The starting design is a 65-residue minibinder against a DUF1398 domain-containing protein from Streptomycetaceae.

Target: MDAIGQLRAALERGAAVRPQVGGFPYLAESLRQAGVTRCRMAVPANAFLYLTEHGDIVVQGEPLVTGFATAPPFDRAALVEALRADQAGRTTFPEFVRGCWDAGIAWYDVDTTARTCTYYGTAGDSYTEDYPAVTLP

Starting design: SLEGYRIIGAVAYELDGEYYAYYILKDEEGEAYVLEIKLKDKEEFLSVSKKVFEFFKSQEEEEEQ

Modelled complex:
Amino acid sequence: MDAIGQLRAALERGAAVRPQVGGFPYLAESLRQAGVTRCRMAVPANAFLYLTEHGDIVVQGEPLVTGFATAPPFDRAALVEALRADQAGRTTFPEFVRGCWDAGIAWYDVDTTARTCTYYGTAGDSYTEDYPAVTLP
Amino acid sequence: SLEGYRIIGAVAYELDGEYYAYYILKDEEGEAYVLEIKLKDKEEFLSVSKKVFEFFKSQEEEEEQ
């Protein structure tokens, strides 16, 4: 199975096993077990960069922002609000992505070894949260 | 053209048989922008994508020191 196939299987497994509330750690652990060490979500592009033991992979969705546009400034309080809503299962992924962008987030990185998510603004601001270790079924 | 901007983030992707680069840019005054452009062909896409991942990996090394 090639690198893209392994990543796709990990994403499908993560989606299948994750609970509705607090599900992100399950997706992240599925990716880690498939050899993903770190990934970056480019928020306005709605695209993921995966660093995997089997190759570097880009997975893209429909861009949130097209053309040429200004980026919003970093707003930590708005970011935390979006994070808590999504962690509580109250937002879809597109709603979460829009919330991140409105809070001034240009990208966020997941380190599957450290179990951290770091959200970056465009002017050097950042915010980091840990997520718990989980056991996949 | 990207003259007059510093690229602070990028991703290259394929959609429906076409290739794109999406840039996050900063001007000399510190104002940030996003820009999506269409790439010429697969060769350009592979070149841009390689640079994107090289940059992402170089930041990982700096953070681990």

The binder's third strand pairs with the backbone of target G67, A69 and A71, while its sheet covers a hydrophobic patch around target P44, V65 and W107. Its helix lays F53 and F56 against target L49 and L51, and its tail reaches target R38 and R40. All structures and binding outcomes here are computed, and none has been measured. Each trial modifies the best design so far, called the reference.

## Trial 1: G9L, L15K, E60L

These swaps are predicted to give a better binder than the starting design. On strand 1, L9 packs against target A42 and W107, where glycine offered almost nothing, and K15 forms a salt bridge with target E62. In the tail, L60 keeps the contact with target R38. Added burial and charge pairing may both help, and all three swaps carry forward.

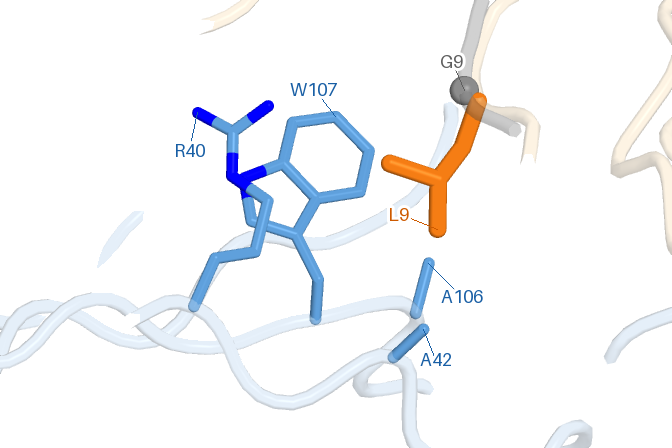
G9L near target A42 and W107, with the old side chain gray, the new one orange and target residues blue. Only one of the repeated predictions is pictured each time, with dashes for its possible hydrogen bonds; some don't hold up in repeat predictions, and the text doesn't count them.

## Trial 2: Y22N, F56Y

For binding, this pair is predicted to be inconsequential. On strand 2, N22 keeps a hydrogen bond to the target V65 backbone but loses target P44. On the helix, Y56 adds hydrogen bonds to the backbone of target C39 and R40. Loss and gain may cancel, and the reference stays.

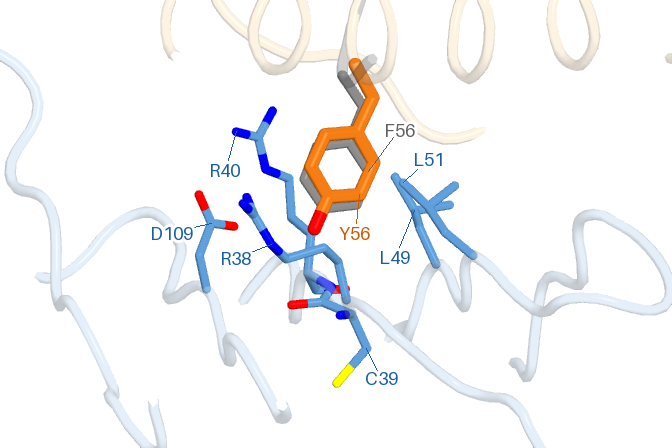
F56Y among target C39, R40, L49 and L51.

## Trial 3: K26L, L35A, E36H, Q59D

Together these swaps improve modelled binding, and they are kept. H36 rests on target T66 and pairs with the target G67 backbone, which E36 only grazed in the reference. D59 turns a hydrogen bond with target R40 into a salt bridge. A35 still meets target F68, while L26 gives up a hydrogen bond to target T122. Better strand pairing and complementary charge plausibly outweigh that loss.

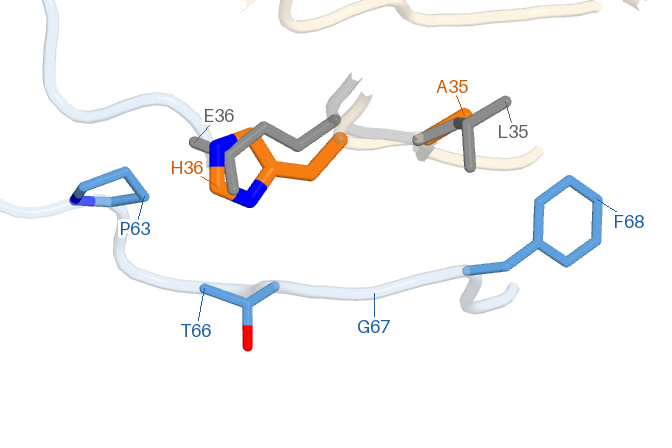
E36H and L35A beside target T66, G67 and F68.

## Trial 4: L9N, I24T, L25I, Y33Q

This variant is expected to be a far poorer binder than the reference. N9 loses target A42, T24 withdraws from target P44 and A106, and Q33 lacks the ring that lay along target F68 to T70. Binder position 25 remains marginal. Making three packing residues polar probably leaves the hydrophobic surface poorly covered.

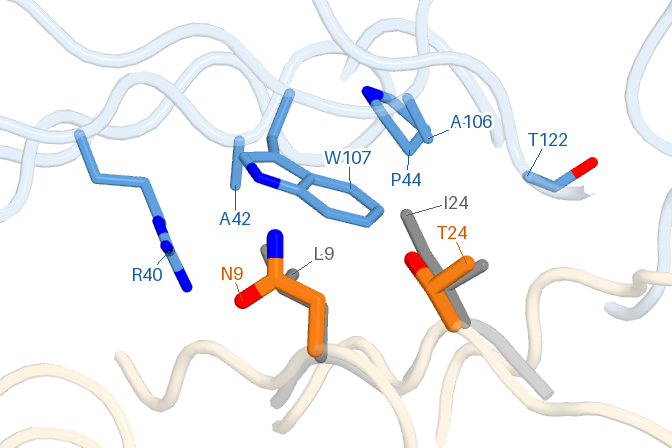
L9N and I24T near target A42, P44, A106 and W107.

## Trial 5: V52A

For binding, V52A is computed to be beneficial, and it joins the reference. The valine touched target L49, whereas alanine has no stable contact. One helical turn away, binder F56 gains target A42, A47 and a backbone hydrogen bond to R40, while binder F53 leaves target L51 and I57. The smaller side chain seems to let the helix settle differently.

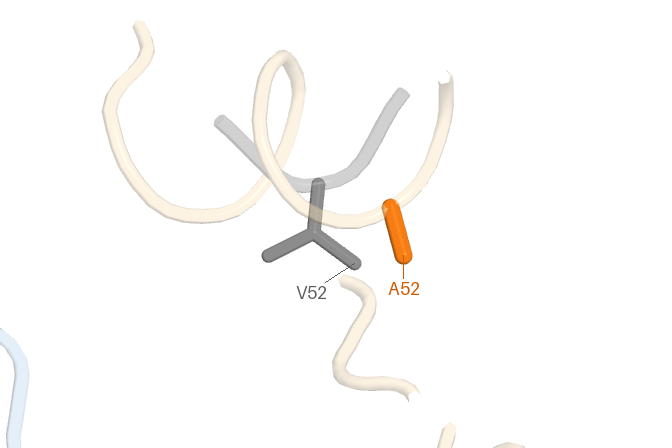
V52A, with the old binder laid onto the new pose.

## Trial 6: D59Q

D59Q is predicted to impair binding greatly. In the reference, D59 now only brushes target R40, and glutamine restores a hydrogen bond there. However, binder F56 loses the contacts it gained in trial 5, suggesting that the local bond comes at the expense of the helix's fit.

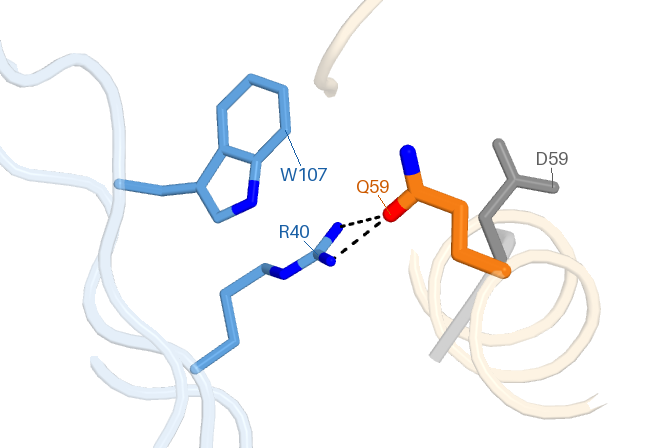
D59Q near target R40 and W107.

## Trial 7: E31K, S58K

The two lysines give a better predicted binder, which becomes the reference. On strand 3, K31 reaches target T70, where glutamate had no lasting contact. K58 keeps serine's backbone hydrogen bond to target R40. The new packing or the binder's reduced negative charge could be responsible.

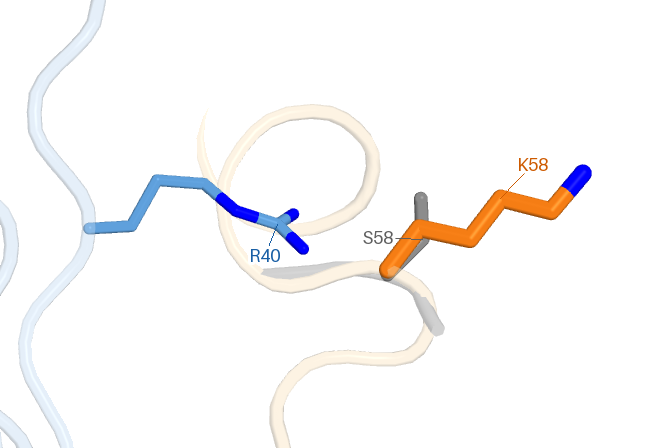
S58K beside target R40.

## Trial 8: Y22N, V48I, L60E

For binding, this set is predicted to be harmful. N22 loses target P44 and P63, and binder position 48 stays off the interface. L60 has come to span target R38, R40, L49, L51 and D109, but glutamate holds only R38. Its salt bridge there apparently cannot repay the lost packing.

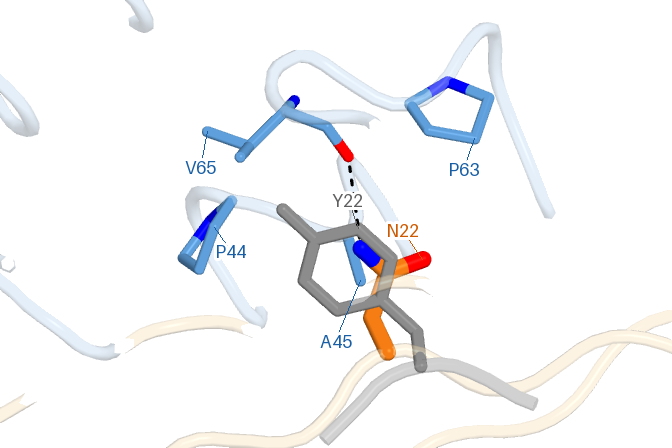
Y22N near target P44, A45, P63 and V65.

## Trial 9: Y33S, F56Y, L60Y

These swaps sharply impair computed binding. S33 retains only target F68, and Y60 only target R38. Y56 bonds to the target backbone as in trial 2, but abandons target A42, A47, F48 and V58. Packing suffers at all three sites, so no single swap can be blamed.

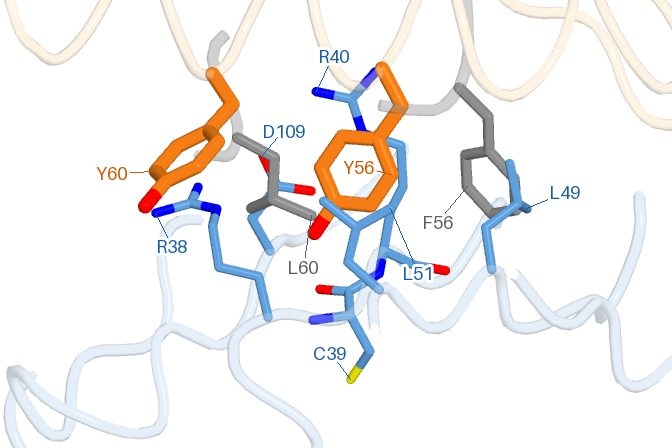
F56Y and L60Y near target R38, C39 and R40, with the old binder laid onto the new pose.

## Trial 10: I8N, F56W

The pair is expected to make a much poorer binder than the reference. On strand 1, N8 keeps target W107 but loses T122. W56 lies toward target R38 and C39 instead of A42 and A47, perhaps because the indole is too large for phenylalanine's site.

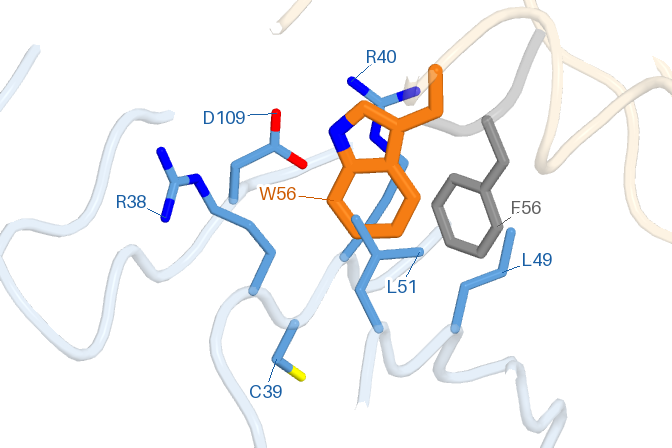
F56W near target R38, C39 and L49, with the old binder laid onto the new pose.

## Trial 11: Y33I, F56L, D59W, L60T

For binding, this combination is modelled as very harmful. I33 hardly reaches the target strand, L56 covers less than phenylalanine did, and T60 contacts only target R38. W59 adds packing and a hydrogen bond at target D109, seemingly too little to compensate.

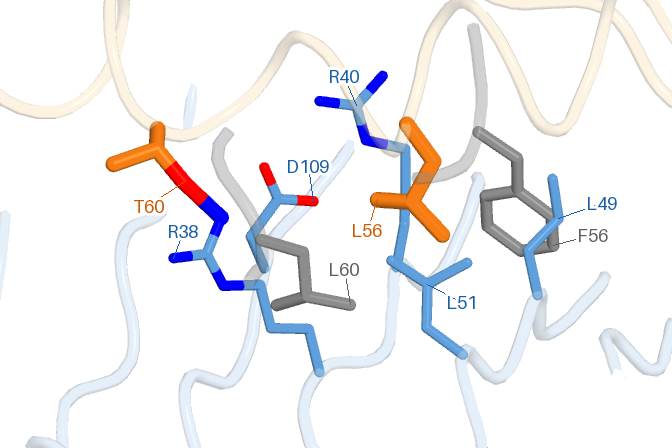
F56L and L60T near target R38, L49 and L51, with the old binder laid onto the new pose.

## Trial 12: Y13F, I24F

These swaps are predicted to impair binding severely. F13 adds target P63, and F24 adds target A42 and W107. Their neighbours lose out, with binder L9 leaving target A42 and binder Y22 leaving target P63. The new contacts may simply displace existing ones.

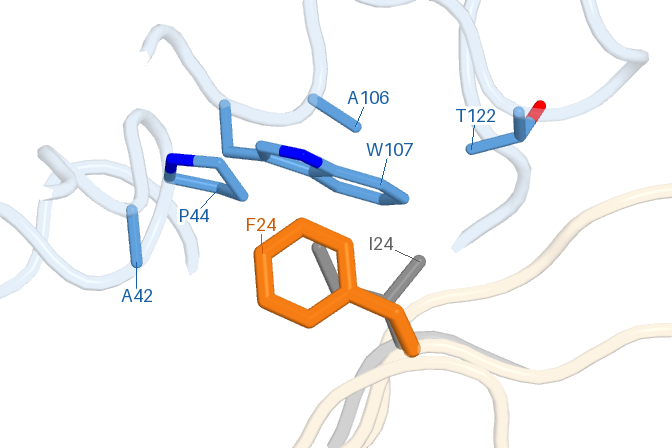
I24F among target A42, P44, A106 and W107.

## Trial 13: I8W

I8W gives a far poorer predicted binder than the reference. Isoleucine touches both target W107 and T122, whereas tryptophan holds only W107. Binder F56 also loses its trial 5 gains, so the extra bulk may disturb the fit well beyond strand 1.

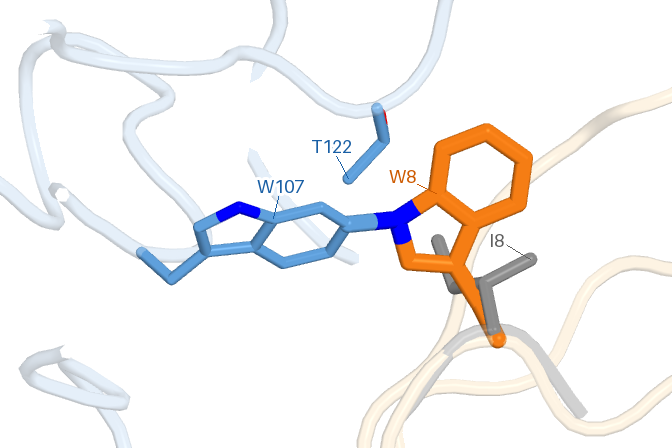
I8W beside target W107 and T122.

## Trial 14: Y13F

For binding, Y13F alone is computed to be very harmful. Both rings lie against target Q60, so the contacts do not explain why the hydroxyl matters. This swap could also account for trial 12, leaving the effect of I24F uncertain.

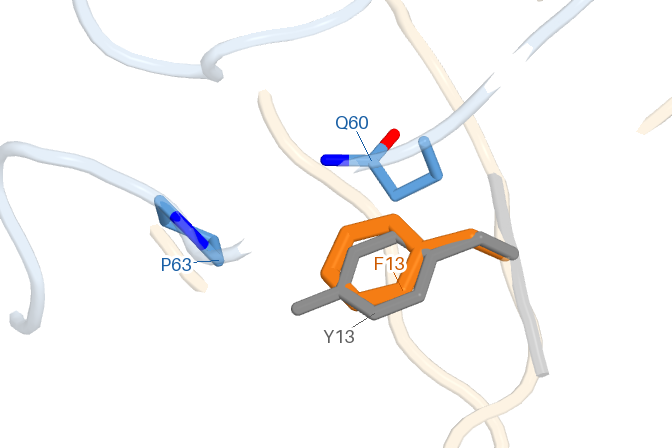
Y13F beside target Q60 and P63.

## Trial 15: Y5F, K58S, L60E

This set is expected to weaken binding greatly. In the N-terminal loop, F5 still meets target F68, but in the tail S58 loses the backbone bond to target R40. E60 again trades broad packing for a salt bridge with target R38. A loosened tail is a plausible cause.

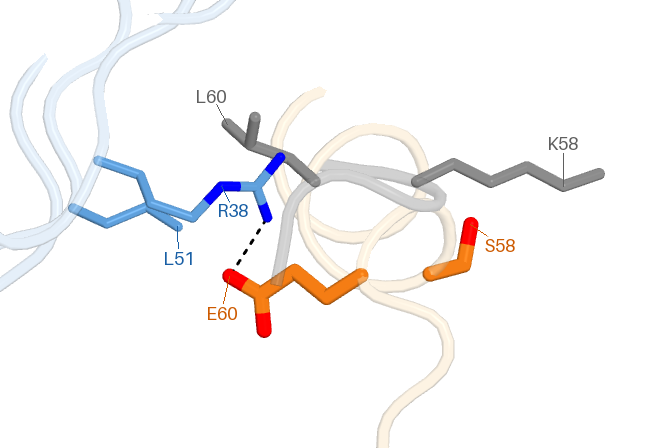
L60E and K58S near target R38 and L51, with the old binder laid onto the new pose.

## Trial 16: Y5F, Y22A, V34I

The result is predicted to be a much poorer binder than the reference. I34 preserves valine's packing and strand pairing, while F5 drifts from target F68. A22 forfeits tyrosine's packing and its hydrogen bonds to target P44 and V65, making it the likeliest cause, though it is not tested alone.

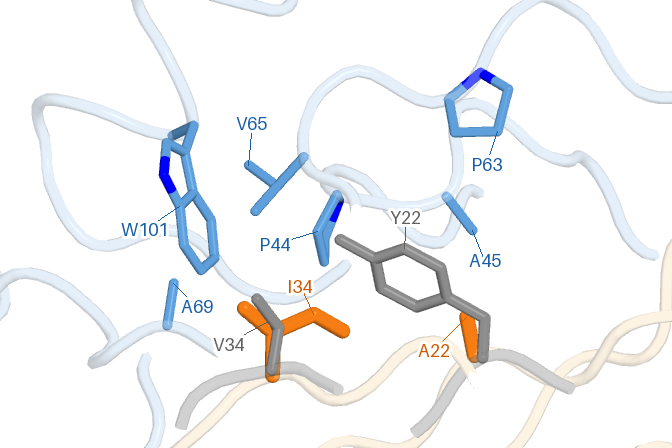
V34I and Y22A near target P44, V65, A69 and W101.

## Trial 17: Y22N, L60E

For binding, the pair is modelled as harmful. N22 touches only target A45, and E60 makes no persistent contact. The outcome resembles trial 8, suggesting that V48I mattered little there.

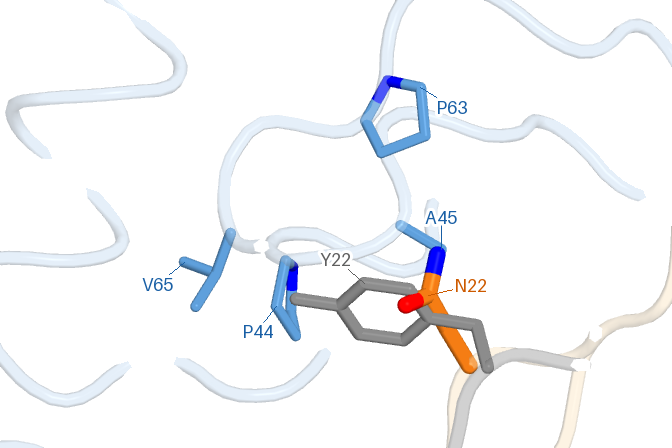
Y22N with target P44, A45, P63 and V65.

## Trial 18: F53Y

F53Y makes no clear difference to predicted binding, and the reference stays. The tyrosine gains a hydrogen bond to target D56 but loses packing against target L49 and V58, apparently an even trade.

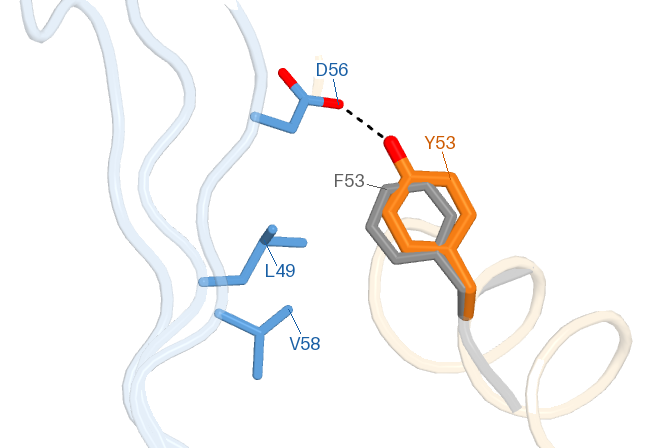
F53Y near target L49, D56 and V58.

## The best design

The design from trial 7 is best overall, with a confidently modelled interface and far better predicted binding than the start. It carries G9L, L15K, K26L, E31K, L35A, E36H, V52A, S58K, Q59D and E60L.

Final design: SLEGYRIILAVAYEKDGEYYAYYILLDEEGKAYVAHIKLKDKEEFLSVSKKAFEFFKKDLEEEEQ

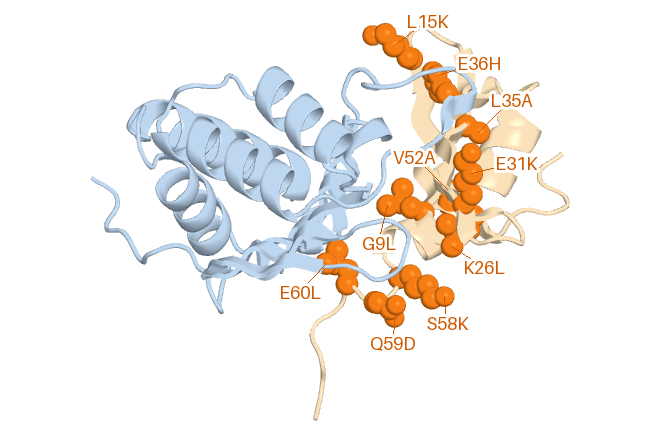
The final complex, with the target pale blue, the binder pale orange and side chains that differ from the start as orange spheres.

## What this target wants

The predictions favor a binder strand that pairs with the target backbone through positions 32, 34 and 36, backed by aliphatic side chains at 8, 9 and 24 and tyrosines at 13, 22 and 33. On the binder's helix and tail, they favor a small residue at 52, phenylalanine at 56, aspartate at 59 and leucine at 60, while 53 accepts phenylalanine or tyrosine. Single swaps support the choices at 8, 13, 52, 53 and 59, and the rest are inferred from contacts and combined swaps.

The predictions generally disfavor small polar replacements for the binder's packing residues, tryptophan at 8 or 56, and removal of the Y13 hydroxyl. An added hydrogen bond or salt bridge does not appear worth shifting binder F56 away from target A42 and A47.